Researcher: The target is a YgiT-type zinc finger protein from the Terrabacteria group: MQRRNARQTMYDDCSFCGGRVQERLIPKVCWWGEQIVAIVDDVPTGVCDQCGEKYYKAQVLKEIEELLAQRDTRKTVCVPLAQYTPA

The starting binder is an antibody Fv: VH: EVQLQQSGPELVKPGASVKISCKASGYTFTSYPMNWVKQSPEKSLEWIGEMFTKSGRATYNQNFKAKATLTVDQSSSTAYMQLKSLTSEDSAVYYCARAVLVLLDRLHYLLDVWGTGTTVTVSS VL: DIQMTQSPASLSASVGATVTITCRTSENIYSQLAWYQQRQGKSPQLLVYAASNLADGVPSRFSGSGSGTQYSLKINSLQSEDVARYYCQHSDPDTFTFGGGTQLEIK

A model of the two together, with the target as the first chain:
Amino acid sequence: MQRRNARQTMYDDCSFCGGRVQERLIPKVCWWGEQIVAIVDDVPTGVCDQCGEKYYKAQVLKEIEELLAQRDTRKTVCVPLAQYTPA
Amino acid sequence: EVQLQQSGPELVKPGASVKISCKASGYTFTSYPMNWVKQSPEKSLEWIGEMFTKSGRATYNQNFKAKATLTVDQSSSTAYMQLKSLTSEDSAVYYCARAVLVLLDRLHYLLDVWGTGTTVTVSS
Amino acid sequence: DIQMTQSPASLSASVGATVTITCRTSENIYSQLAWYQQRQGKSPQLLVYAASNLADGVPSRFSGSGSGTQYSLKINSLQSEDVARYYCQHSDPDTFTFGGGTQLEIK
């Protein structure tokens, strides 16, 4: 039996290039000024299969806003930091 | 309907302390931080500090660290600000305000609902 | 910290006029700027966020614009109820900065 879940999670075609947009769970990096201030993991994101442009449903963005509102209680992760130095 | 009801006006003598309350209704109190802002008689606005209502931790503007203490009572959905060692320079209207984040290209930090205001008058 | 310079400090205009209030910042704030309206004897209310987005319920005669270090609030077709003090505001995760405010009056 073929699954019909595409209609439940459908995105319009990419507004930039016209490619097909499919949903993936990927991290979203959140910025304040020039600083990264949060990373939200496993965000449902429409990704264009041609150009890689990313699309977010309004409900997902609202859920992220509520998740990030209390900034002092989030987990932290360690990532390598490299300083750009011109040759 | 989101509302922030503040306690009434205070007339106090120099050196005293006051405690201002801000009772929230119409939303989940522990979902959003509460901020406090001073409005001087000259109408300038100064941010005092932010209460993270879920954890009970607060951050302060350096200029107010010795003046203000923020507390919260989650069970009554009420935030408090205590001002100590009052002088005439502390005479102002004090507002609480709920903070929300809006996610666009970048995060946007907004004070979307403001309390009713509490006038503090320090006089001899 | 970011310096916020709001101008003019006060202005008067007739009903029906168009007015513009400016907020300049000491460095690029990436449109992380809000505008607030405070009517006489009332609490401030959010008008504009992210430089150009109207808050819910705000009349379309209000508009925000700008980028980088210069931002503007424009009021078309000024109404008598627009008599108020207007503030711009920038925030970062740890602090807030307000402009000095602009008092708008009707001639």

Where do they meet?

Modeller: At a target helix carrying E65, L68 and A69, the following Q70–D72 loop, and a strand and turn spanning C30–E34. CDR-H3 bridges helix and strand, CDR-H1 and CDR-H2 meet the loop, and VL gathers around target W32.

Numbering is sequential along each chain; binder residues carry VH or VL, and unprefixed ones are the target's. All structures and outcomes here are computed, so experiments might show something different.

Researcher: Does VH F52W leave affinity intact?

Modeller: No, predicted affinity drops. The CDR-H2 phenylalanine lies against target R71 and D72. Tryptophan may be too bulky there, but the mutant cannot be placed reliably.

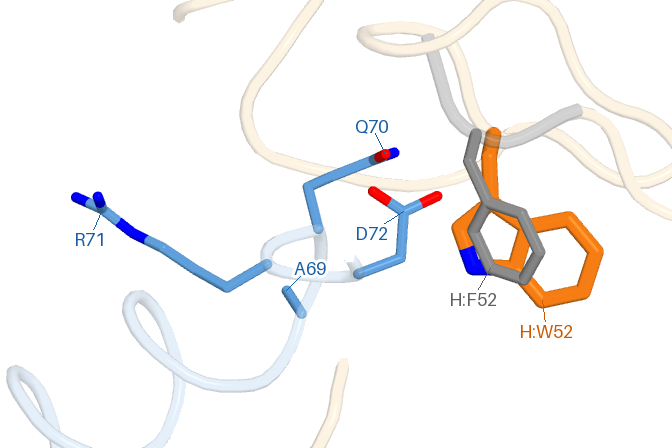
VH F52W beside target R71 and D72, with the old side chain gray, the new one orange and target residues blue. In every panel, a dashed line is a polar contact in that particular model; the text goes by what most predictions agree on, which may be fewer bonds.

Researcher: What follows from VH L101K with VL Y30K and VL P93D?

Modeller: Decline, as modelled. The original residues touch target L68 and A69, G33 and E34, and W32 and R71, respectively. Burying charges against the nonpolar parts could be costly, though the new arrangement is uncertain.

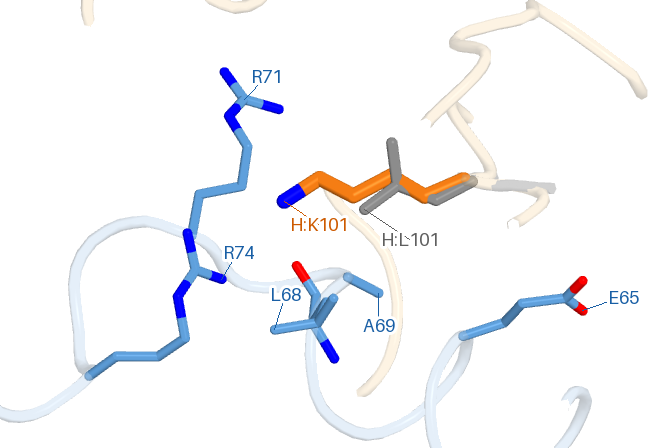
VH L101K overlaid on the parent pose, near target E65, L68 and A69.

Researcher: What would you expect from VH Y32Q, VH P33F and VL D92I?

Modeller: Probably weaker binding. Both CDR-H1 residues originally rest on target A69, while VL D92 grazes W32. Replacing proline might reshape the loop, but there is no dependable structure to check.

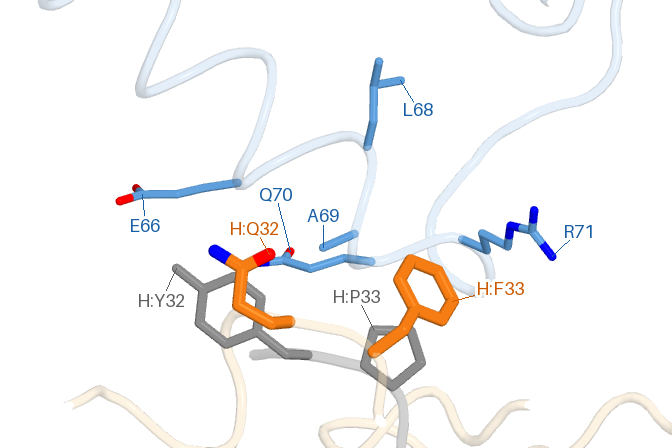
VH Y32Q and VH P33F near target A69 and Q70.

Researcher: How would you describe the impact of VH L107W?

Modeller: Negative, the model predicts. This CDR-H3 leucine nestles against target C30 and L68 and pairs its backbone with W31. The mutant's pose is unresolved; an indole may crowd that junction of strand and helix.

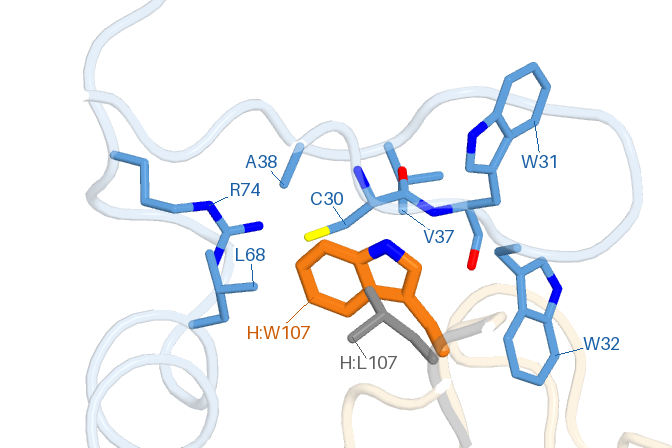
VH L107W overlaid on the parent pose, among target C30, W31 and L68.

Researcher: Does affinity survive VH Y32E?

Modeller: No, it is predicted to fall. Tyrosine covers target A69, and its backbone hydrogen-bonds to Q70. Glutamate plausibly suits alanine's methyl group poorly, although its placement is unclear.

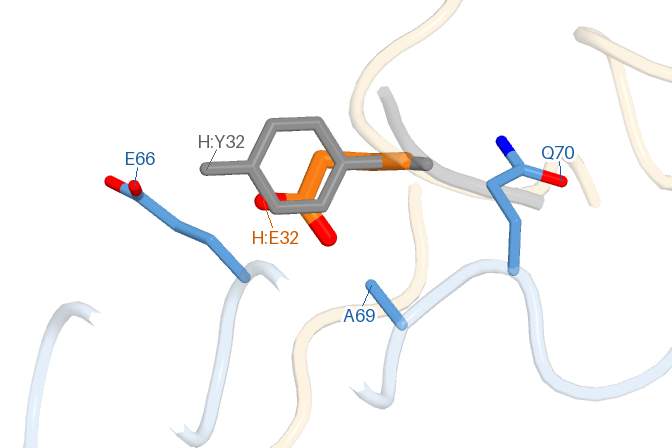
VH Y32E near target E66, A69 and Q70.

Researcher: Give me a verdict on VH T30Y, VH E50D and VH L101F.

Modeller: Decline, by prediction. Originally these provide a backbone hydrogen bond to target Q70, a salt bridge to R71 and helix packing. Aspartate might fall short of R71, but without a trustworthy pose or separate mutants, the cause stays open.

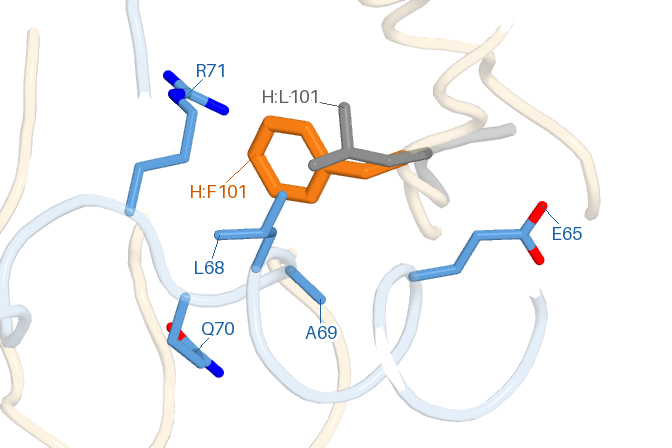
VH L101F overlaid on the parent pose, near target L68 and A69.

Researcher: What should VH F52D, VH L101V and VL D92N do to binding?

Modeller: I expect them to weaken it. They remove the ring against target R71, shorten a side chain on the helix and neutralize a charge near W32. No convincing complex emerges, and their effects cannot be separated.

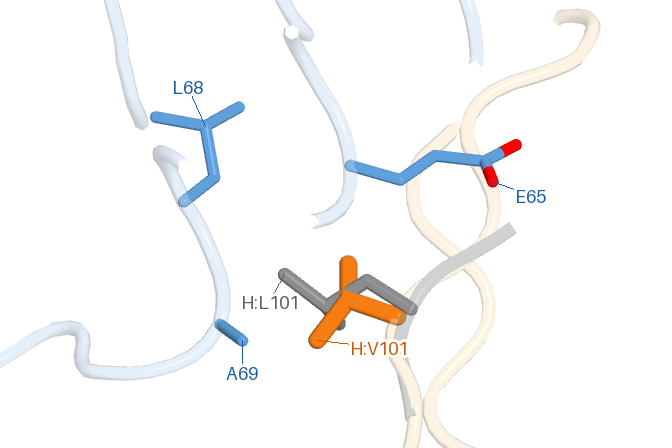
VH L101V overlaid on the parent pose, beside target E65, L68 and A69.

Researcher: What is the impact of VH T53H, VH R57H and VH L101H?

Modeller: Most likely negative, going by the model. VH T53 hydrogen-bonds to target Q70, VH R57 skims D72, and VH L101 meets the helix. Histidine may not reproduce those fits, but the geometry is undetermined.

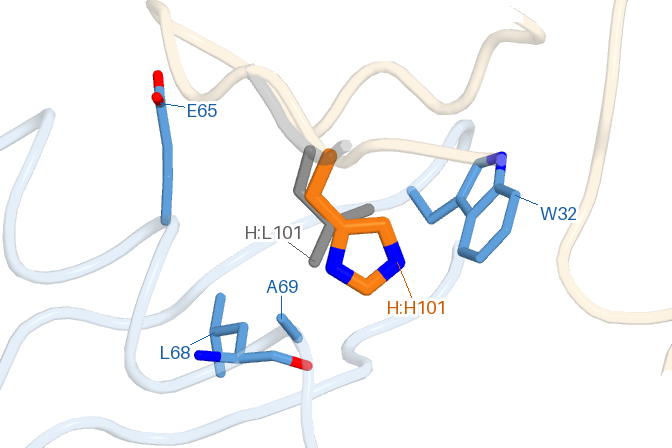
VH L101H near target W32, E65, L68 and A69.

Researcher: Does VH F52L preserve affinity?

Modeller: Yes, predicted affinity is about the same. Leucine touches target Q70 and R71. Hydrogen bonds from VH S55 to D72 and VL P93 to R71 disappear, perhaps offset by a new salt bridge from VH K54 to D72. The starting design remains the parent sequence.

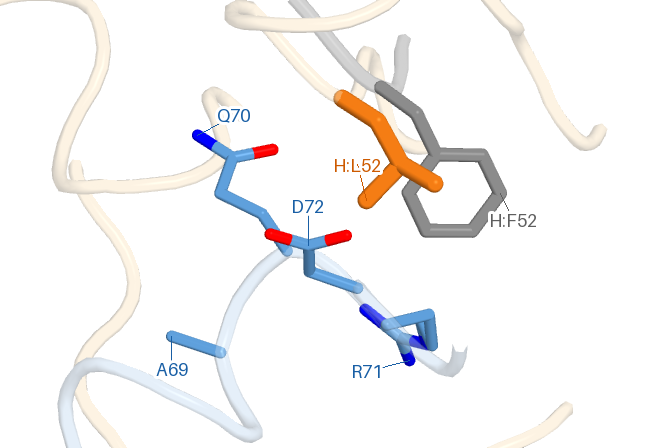
VH F52L beside target Q70, R71 and D72.

Researcher: Sum up VH V102R, VL Y30N and VL D92N.

Modeller: Improvement, and a large one in the predictions. Where the CDR-H3 valine hardly reaches target E65, arginine forms a salt bridge. VL N92 settles against W32, while VL N30 keeps G33 but gives up E34. VH L101 gains contact with E65 and VH L107 with W31, although hydrogen bonds from VH Y109 to R71 and VL Q32 to G33 go.

The charge pair is an attractive explanation, but no substitution is isolated. All three enter the parent sequence.

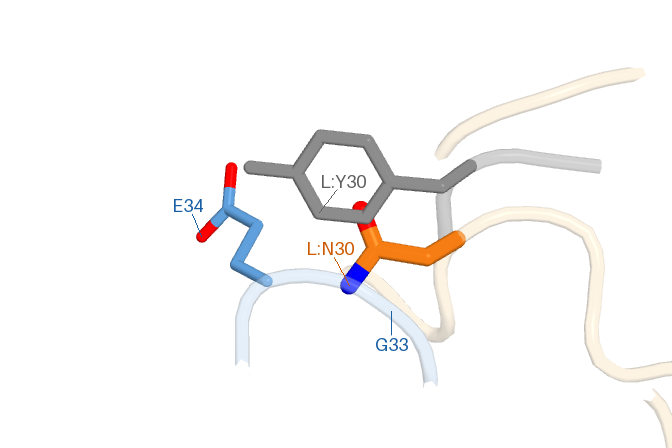
VL Y30N beside target G33 and E34.

Researcher: What do you expect of VH S31M, VH P33N and VH R102K?

Modeller: Much weaker predicted binding. Methionine gains packing against target E66 and asparagine hydrogen-bonds to Q70, but proline's packing, VH T53's backbone bond to Q70 and VL N92's contact with W32 are lost. Lysine scarcely reaches E65, suggesting that positive charge alone may not secure the salt bridge, though the other substitutions could share the blame.

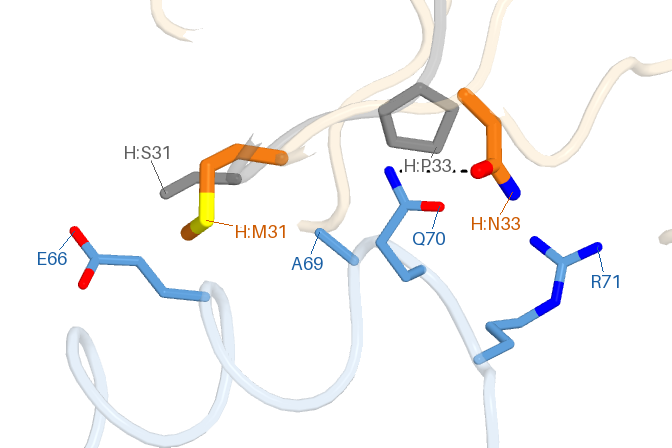
VH S31M and VH P33N near target E66, A69 and Q70.

Researcher: How would you describe VH L101V alone?

Modeller: Positive for predicted binding, and it joins the parent sequence. Valine touches target E65 and L68 just as leucine does, so the contacts don't explain the gain. This substitution also appears in an earlier losing triple: a group's outcome need not apply to each member.

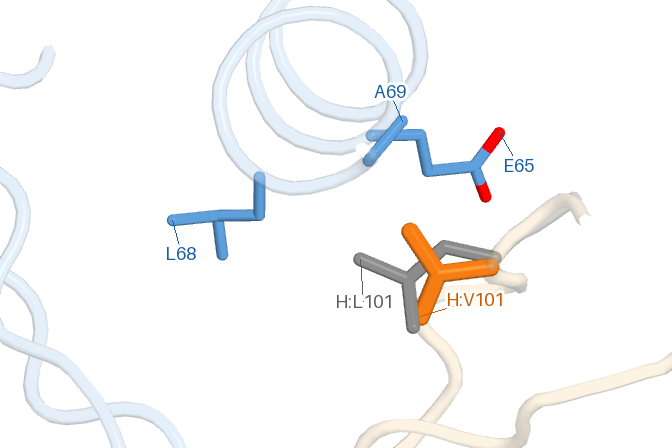
VH L101V against target E65, L68 and A69.

Researcher: Does VH R57Q leave affinity intact?

Modeller: Yes, as computed. In the current parent sequence, this arginine forms a salt bridge with target D72 but sits near positive R74. Glutamine removes attraction and repulsion together, which may cancel. It is not carried forward.

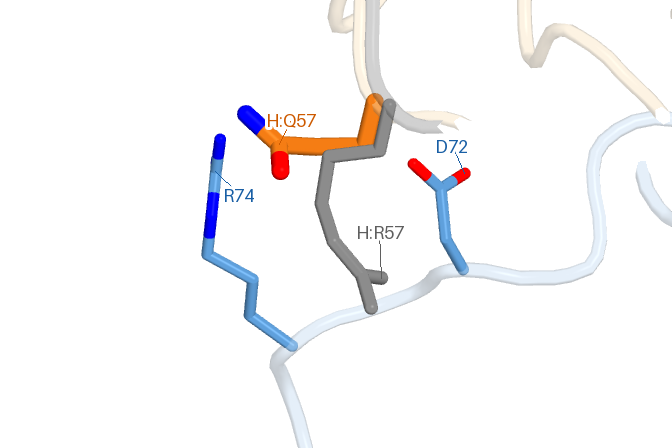
VH R57Q near target D72 and R74.

Researcher: A verdict on VH Y109M?

Modeller: Decline, in the model. Methionine still touches target W32 and R71, but VL Q32 loses its hydrogen bond to W32, VL N92 loses its packing there, and VH L107 shifts from W31 to W32. The tyrosine ring may organize its neighbours around that tryptophan.

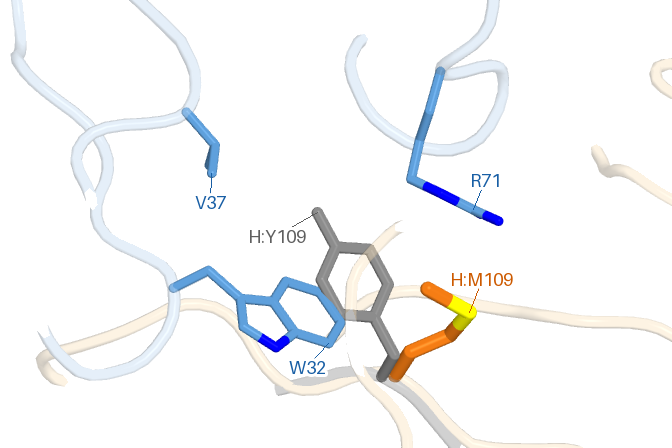
VH Y109M among target W32, V37 and R71.

Researcher: What, if anything, would VL Q32N do to binding?

Modeller: Strengthen it, the prediction says, so the parent sequence takes it up. Both CDR-L1 amides touch and hydrogen-bond to target W32, and VL P93 loses packing against R71. The shorter side chain might cost less to immobilize, but the contacts offer no clear reason.

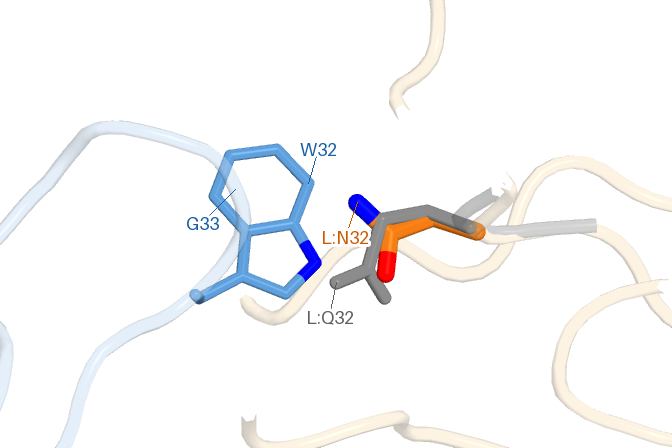
VL Q32N beside target W32 and G33.

Researcher: How would you rate the impact of VH S31Y?

Modeller: Negligible, as predicted. Serine touches and hydrogen-bonds to target E66, whereas tyrosine only brushes E66, A69 and Q70. That bond apparently contributes little, and serine stays.

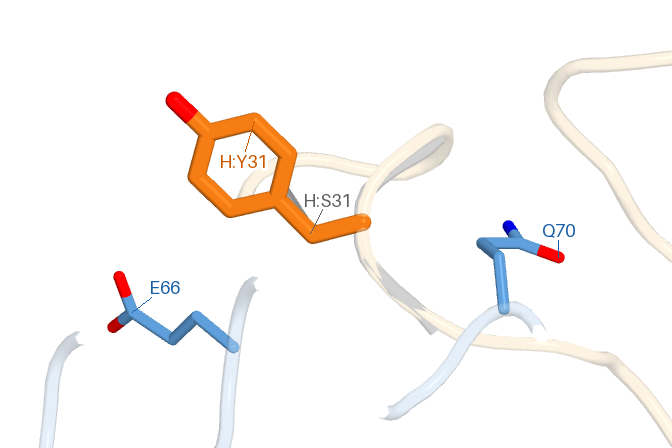
VH S31Y near target E66 and Q70.

Researcher: Which design comes out best?

Modeller: The one carrying VH L101V and VH V102R with VL Y30N, VL Q32N and VL D92N: VH: EVQLQQSGPELVKPGASVKISCKASGYTFTSYPMNWVKQSPEKSLEWIGEMFTKSGRATYNQNFKAKATLTVDQSSSTAYMQLKSLTSEDSAVYYCARAVVRLLDRLHYLLDVWGTGTTVTVSS VL: DIQMTQSPASLSASVGATVTITCRTSENINSNLAWYQQRQGKSPQLLVYAASNLADGVPSRFSGSGSGTQYSLKINSLQSEDVARYYCQHSNPDTFTFGGGTQLEIK

Its predicted binding is far better than the starting design's, with moderate confidence in the interface.

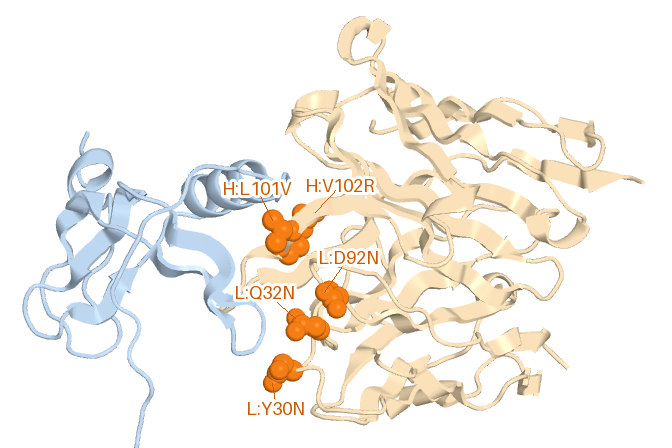
The final complex, with the target pale blue, the binder pale orange and side chains that differ from the start as orange spheres.

Researcher: What does this target want from a binder?

Modeller: Along the helix, the predictions favor compact valine at VH 101 and arginine at VH 102 facing target E65. VH L103, never varied, also lies there, while VH L107 links helix and strand. Around target W32, they favor aromatic VH Y109 and small amides at VL 32 and VL 92, though the evidence for VL 92 and VH 102 comes only from combined substitutions.

Toward the target's Q70–D72 loop, they favor keeping VH Y32 and VH P33 for packing, VH T53 for hydrogen bonding and VH E50 opposite R71, with phenylalanine or leucine at VH 52. VH 31 and VH 57 look more tolerant. They argue against tryptophan at VH 52 or VH 107, glutamate at VH 32 and methionine at VH 109.